User: Which surface does this 89-residue minibinder cover on its target, a MarR family transcriptional regulator from Sphingomonadales?

Target: MTDMEETLLGLFTEVAIIEHLARTRIERISDNPAGAGEFGILNYFNRTHPDPDTIGGIAWAFQEDEAYTLSKIASLEAKGFVTVTPPLSRDSNAVVFVTEAGREAQEEKIRSMAPEFEQLVAEIPSADLATTVRTLREIRLTLDHLPDR

Starting binder: SEEERRLLRSAVMMAKAVAYAYEEGDEEMLEKLAKLQKFRDYVRAYVKAVDPEEFDEDFDYSALSPEEAIEIFLKKIGSLEEVLEKLEQ

Advisor: It covers a patch of strands and loops, plus part of a helix. In binder helix 1, R6 lies against target W60, M13 against T54 and N93, M14 against V95, A17 against T85, and Y20 against P86, P87 and R90. Binder K16 and E23 form salt bridges with target D91 and R90, respectively. From helix 2, M29, K32 and L33 gather around target F97.

All structures and binding outcomes here are computed estimates, not measurements.

User: Is the A17→F mutant a weaker or stronger partner for the target?

Advisor: Much weaker, the prediction says. Alanine fits against target T85, whereas the mutant has no reliable placement. The ring is probably too bulky for that space.

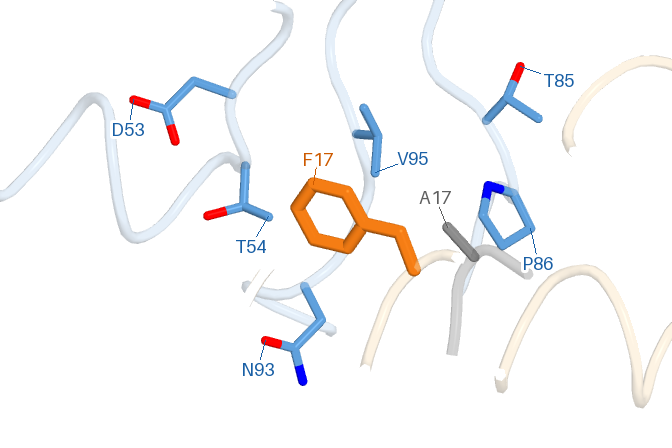
Binder A17→F near target T85, P86 and V95, with the old side chain gray, the new orange and target residues blue. Throughout, dashed lines are the polar contacts of just the one model drawn; the text follows the consensus of the predictions, so the two can differ.

User: Could K32→Q with L33→F cost the binder some of its grip?

Advisor: Yes, the predicted grip loosens. Both original side chains touch target F97, and the mutant's position is uncertain. The fit around that ring may suffer, but neither change can be blamed alone.

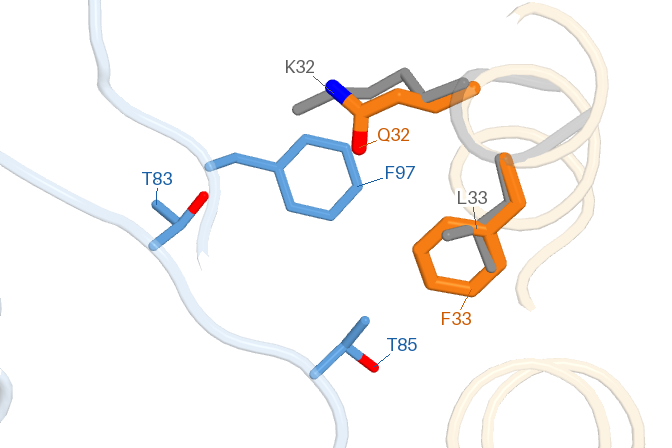
Binder K32→Q and L33→F, overlaid on the earlier pose, near target T83, T85 and F97.

User: True or false: A17→L binds less tightly than the running best, still the starting design.

Advisor: True, it is predicted to bind less tightly. No dependable pose emerges, and leucine plausibly crowds target T85 where alanine's methyl group fits.

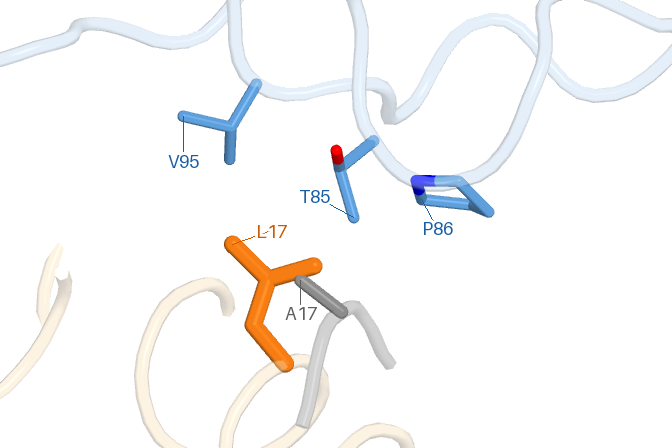
Binder A17→L beside target T85, P86 and V95.

User: After K16→N, how well does this binder bind?

Advisor: Better than before, by prediction, so this becomes the running best. The salt bridge to target D91 gives way to hydrogen bonds with D91 and the N93 backbone. Elsewhere, binder R9 gains a salt bridge to target E66, and binder S10 touches and hydrogen-bonds to target T54. The shorter amide may let helix 1 settle more snugly.

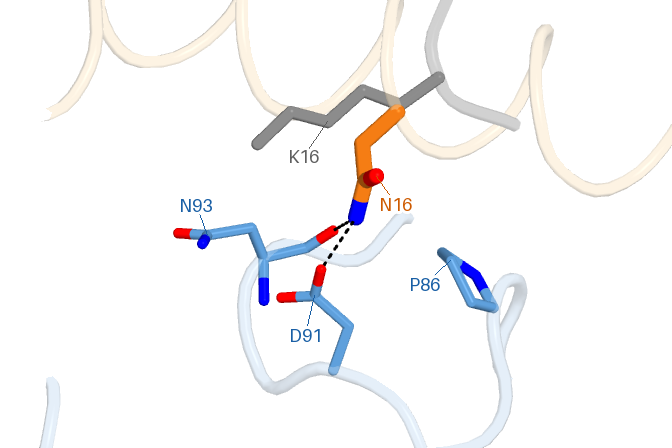
Binder K16→N beside target P86, D91 and N93.

User: Evaluate Y20→D: better binder, worse binder, or equivalent?

Advisor: A far worse binder, as modelled. Tyrosine rests on target P86, P87 and R90, while aspartate holds no lasting contact. The binder shifts, and its S10 loses target T54. A small charged group seems a poor substitute for a ring against prolines.

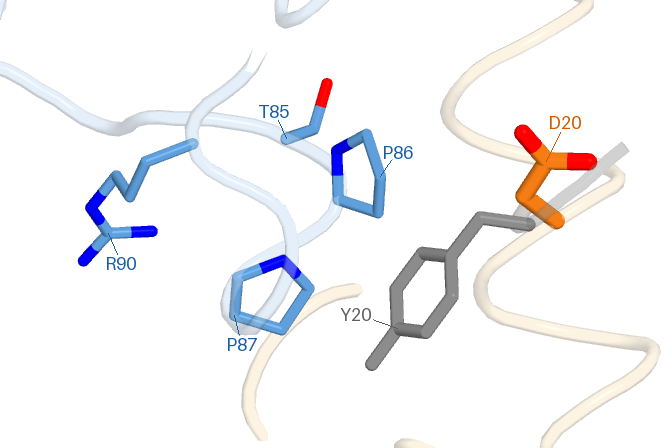
Binder Y20→D near target P86, P87 and R90.

User: Does M13→I with Y20→E make a weaker or stronger partner?

Advisor: A much weaker one is predicted, with no trustworthy pose. In the running best, methionine touches target T54, I55, G56 and N93. Losing the ring at binder position 20 could be enough, so isoleucine's effect is unclear.

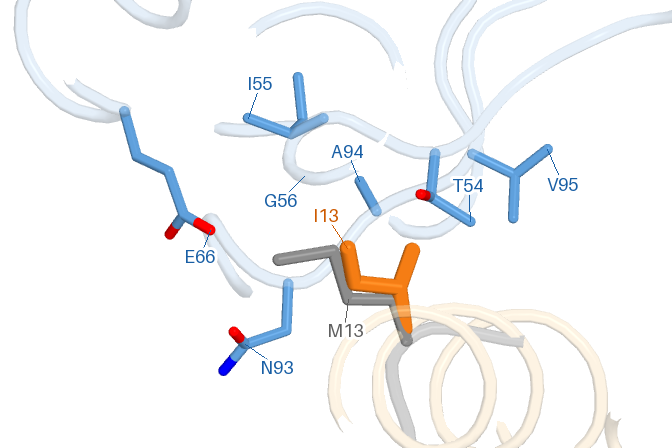
Binder M13→I, overlaid on the earlier pose, near target T54, I55, G56 and N93.

User: Could R9→A with E23→V loosen the grip?

Advisor: Yes, the computed grip loosens greatly. The salt bridges to target E66 and R90 vanish, and neither new side chain keeps a contact. Nonpolar groups cannot replace those charge pairs, though which loss matters more is unresolved.

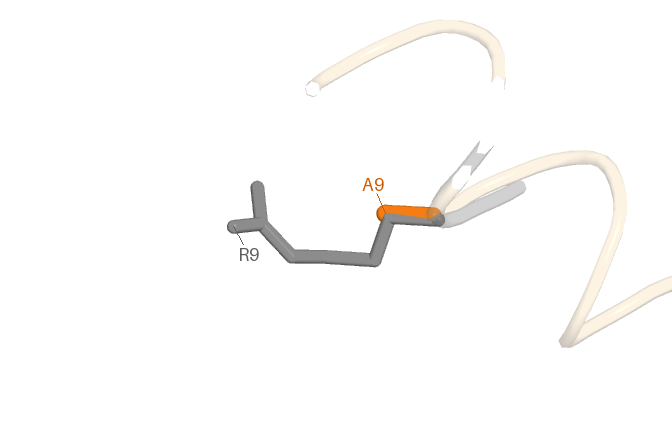
Binder R9→A, with the earlier binder overlaid on the new pose.

User: True or false: A17→Q binds less tightly than the running best.

Advisor: True, far less tightly in the prediction. Alanine now nestles against target T85 and V95, and the mutant cannot be placed reliably. Glutamine is probably too long and polar here.

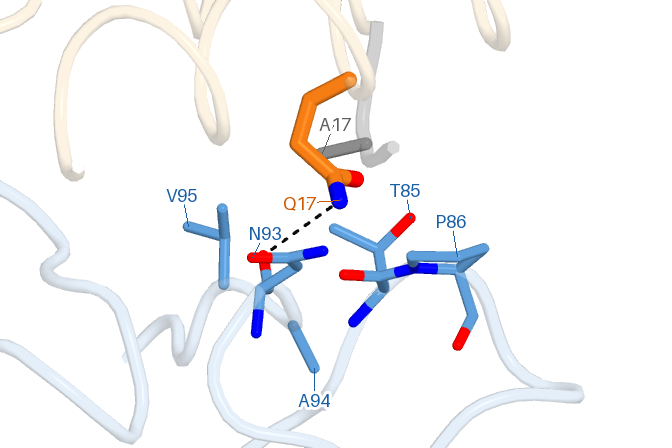
Binder A17→Q near target T85, P86 and V95.

User: How well does it bind after L33→A?

Advisor: It is expected to bind much less well. Leucine spans target V95 and F97, while alanine reaches only F97. Binder Y20 picks up target T85, but binder R9 and S10 lose their partners, suggesting that leucine's hydrophobic bulk helps seat the whole interface.

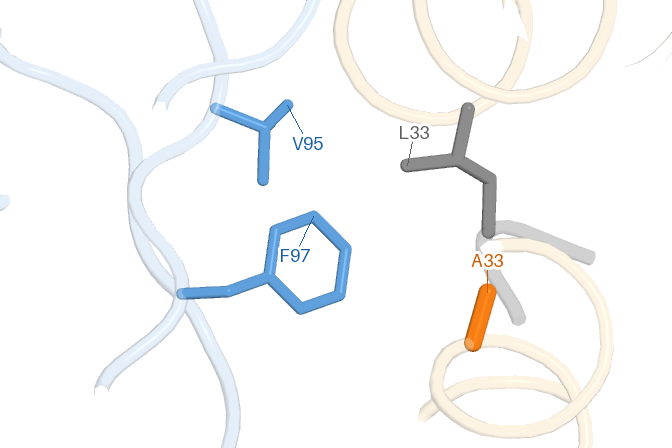
Binder L33→A beside target V95 and F97.

User: Evaluate N16→E with I77→L: better, worse, or equivalent?

Advisor: Far worse, by prediction. Glutamate touches and hydrogen-bonds to target N93 but loses D91, whose like charge may repel it. Neighbouring packing also thins. Binder position 77, in helix 4, makes no lasting target contact either way, so glutamate is the likelier cause, though it is not isolated.

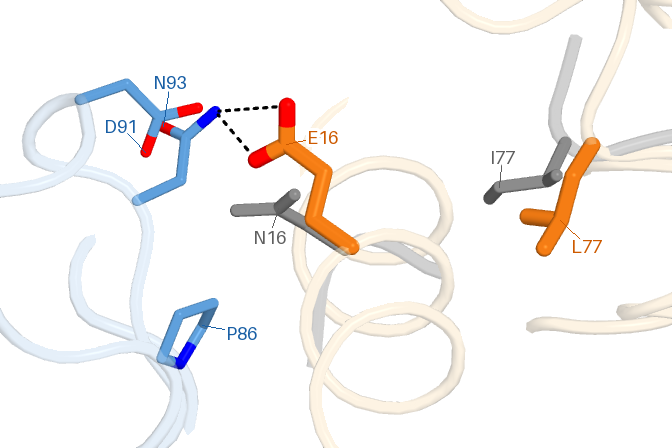
Binder N16→E and I77→L, with target P86, D91 and N93.

User: Is N16→R a weaker or stronger partner?

Advisor: Much weaker, as computed. Arginine forms a salt bridge with target D91 but gives up the N93 backbone bond, while binder S10 and M13 lose target T54 and I55, respectively. Fit appears to matter more here than opposite charge.

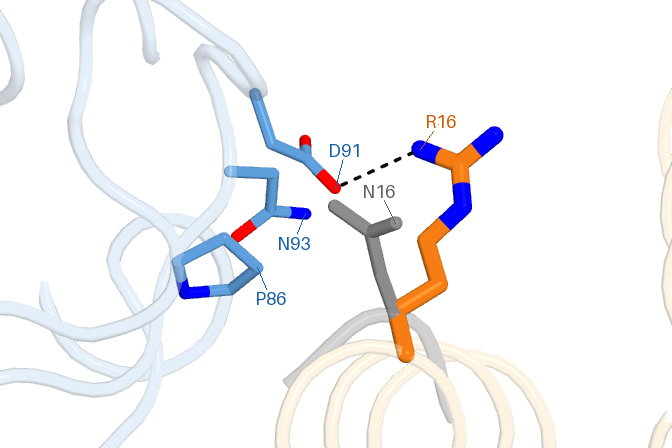
Binder N16→R beside target P86, D91 and N93.

User: Could M13→K with N16→K cost some grip?

Advisor: Yes, much of the predicted grip goes. The binder adopts a different pose, with K13 touching target V95 and hydrogen-bonding to the P52 backbone, away from methionine's old site. Binder K16 finds no steady partner to replace asparagine's bonds. Either lysine could contribute.

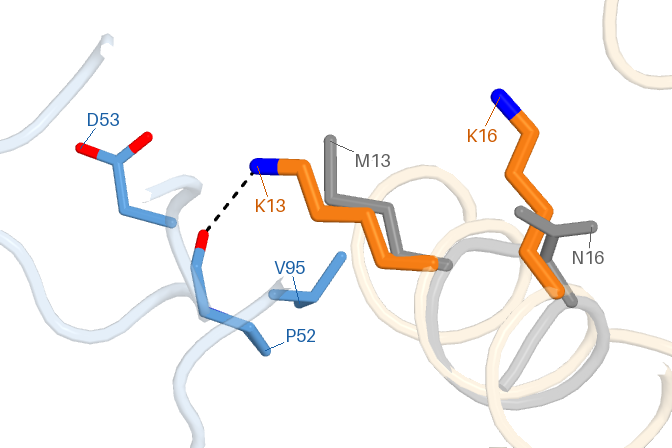
Binder M13→K and N16→K near target P52, D53 and V95, with the earlier binder overlaid on the new pose.

User: True or false: M13→S with Y20→W binds less tightly than the running best.

Advisor: False; it is predicted to bind more tightly, and both changes carry forward. Serine keeps target T54 and N93, trading I55 and G56 for A94. Tryptophan retains target P86, P87 and R90. Its broader ring may cover them better, or serine may ease crowding, but the credit cannot be divided.

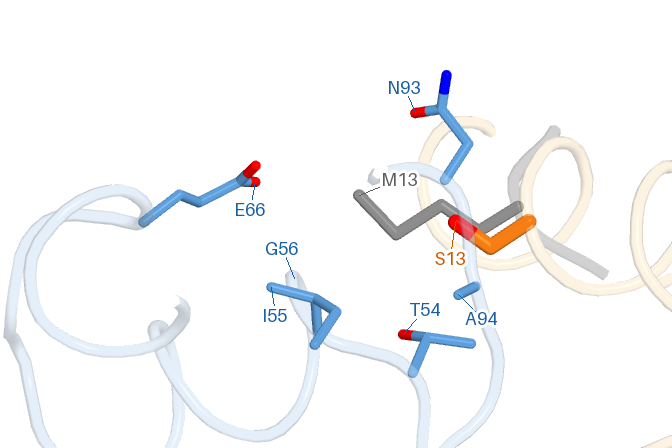
Binder M13→S near target T54, I55, G56, N93 and A94.

User: After A17→F with Q37→E, how well does it bind?

Advisor: Far less well, the prediction suggests, and without a settled pose. The running best has A17 against target T85 and V95, and the backbone of its loop residue Q37 bonded to target D51. Glutamate might repel D51, but phenylalanine alone already fares badly in the starting design.

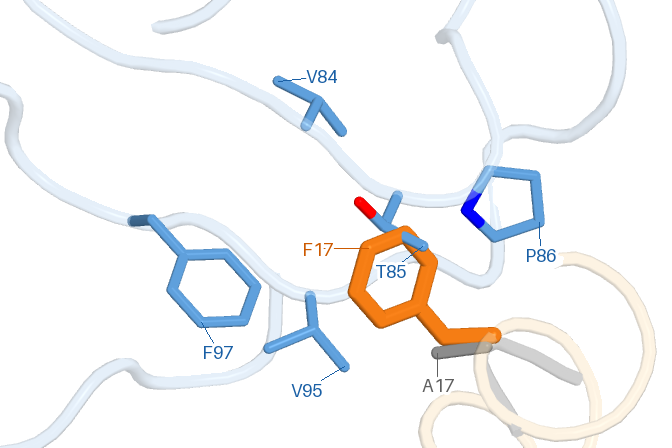
Binder A17→F, overlaid on the earlier pose, near target T85, V95 and F97.

User: Is A17→V better, worse, or equivalent?

Advisor: Far worse, as modelled. Valine still touches target T85 and V95, and binder S13 gains a hydrogen bond to the target N93 backbone. However, binder R9 and S10 lose target E66 and T54. Even this small branched side chain may wedge the helix out of position.

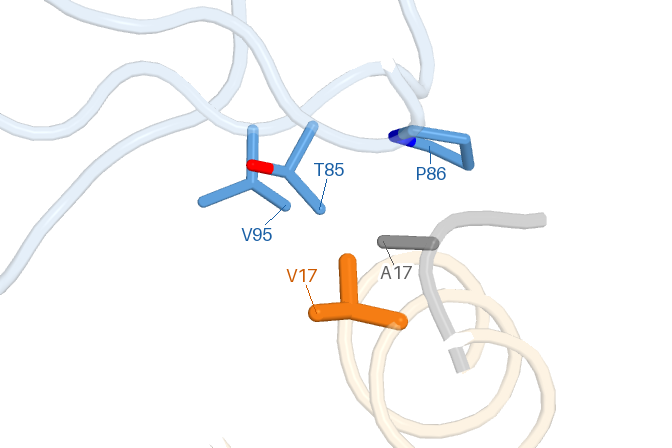
Binder A17→V beside target T85, P86 and V95.

User: Does L33→K with Q37→Y give a weaker or stronger partner?

Advisor: A much weaker one, by prediction, with no convincing placement. Lysine brings charge to where leucine meets hydrophobic target V95 and F97, which is probably costly. Tyrosine may also disturb the backbone bond to target D51.

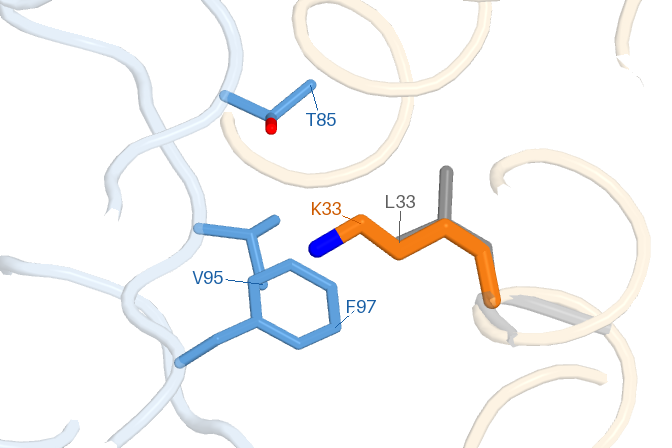
Binder L33→K, overlaid on the earlier pose, near target T85, V95 and F97.

User: Could R6→D weaken the binder's hold?

Advisor: Yes, the modelled hold weakens sharply. Arginine lies against target W60, but aspartate loses that contact, and binder S10 sits less closely against target T54. A long, positive side chain likely suits the electron-rich tryptophan ring better than a short, negative one.

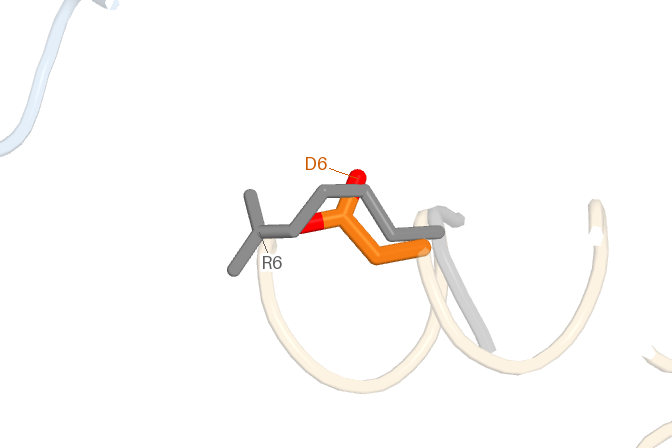
Binder R6→D, with the earlier binder overlaid on the new pose.

User: True or false: R9→Y binds less tightly than the running best.

Advisor: True, predicted binding is far weaker. The salt bridge to target E66 becomes a hydrogen bond, and binder S10 and S13 lose some packing. The charge pair may anchor this stretch of helix.

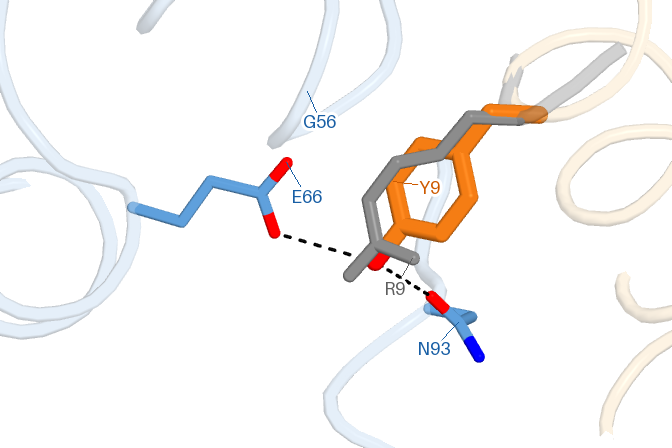
Binder R9→Y near target G56, E66 and N93.

User: After E3→K with M29→V, how well does it bind?

Advisor: Better than before, as computed, and both changes stay. Valine keeps target F97 but drops T85, and binder L36 loses target P52. Binder position 3 has no lasting target contact before or after. The contacts do not explain the gain.

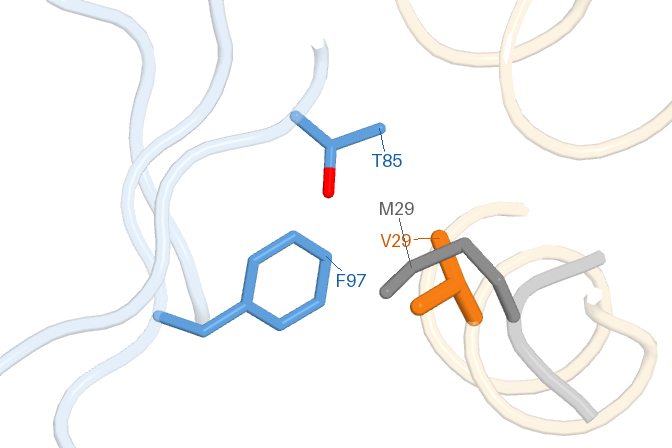
Binder M29→V beside target T85 and F97.

User: Which design is best overall?

Advisor: The one carrying E3→K, M13→S, K16→N, Y20→W and M29→V. It is predicted to bind far better than the start, with a confidently modelled interface.

Final binder: SEKERRLLRSAVSMANAVAWAYEEGDEEVLEKLAKLQKFRDYVRAYVKAVDPEEFDEDFDYSALSPEEAIEIFLKKIGSLEEVLEKLEQ

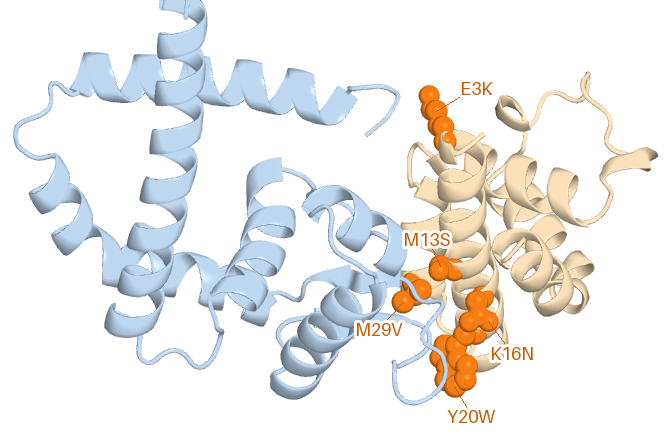
The final complex, with the target pale blue, the binder pale orange and side chains that differ from the start as orange spheres.

User: What does this target want from a binder?

Advisor: Along binder helix 1, the predictions favor arginine at 6 against target W60, arginine at 9 paired with E66, tiny alanine at 17 against T85 and V95, and an aromatic ring at 20 over P86, P87 and R90. They favor asparagine at 16 for bonding to target D91 and the N93 backbone. Serine at 10 meets target T54, a contact that many poorer mutants erode, and serine at 13 does well alongside tryptophan at 20.

In binder helix 2, they favor leucine at 33 across target V95 and F97, and accommodate valine at 29. They disfavor enlarging binder position 17, long charged side chains at 16, acids at 6 or 20, removing the positive charge at 9, and shrinking 33.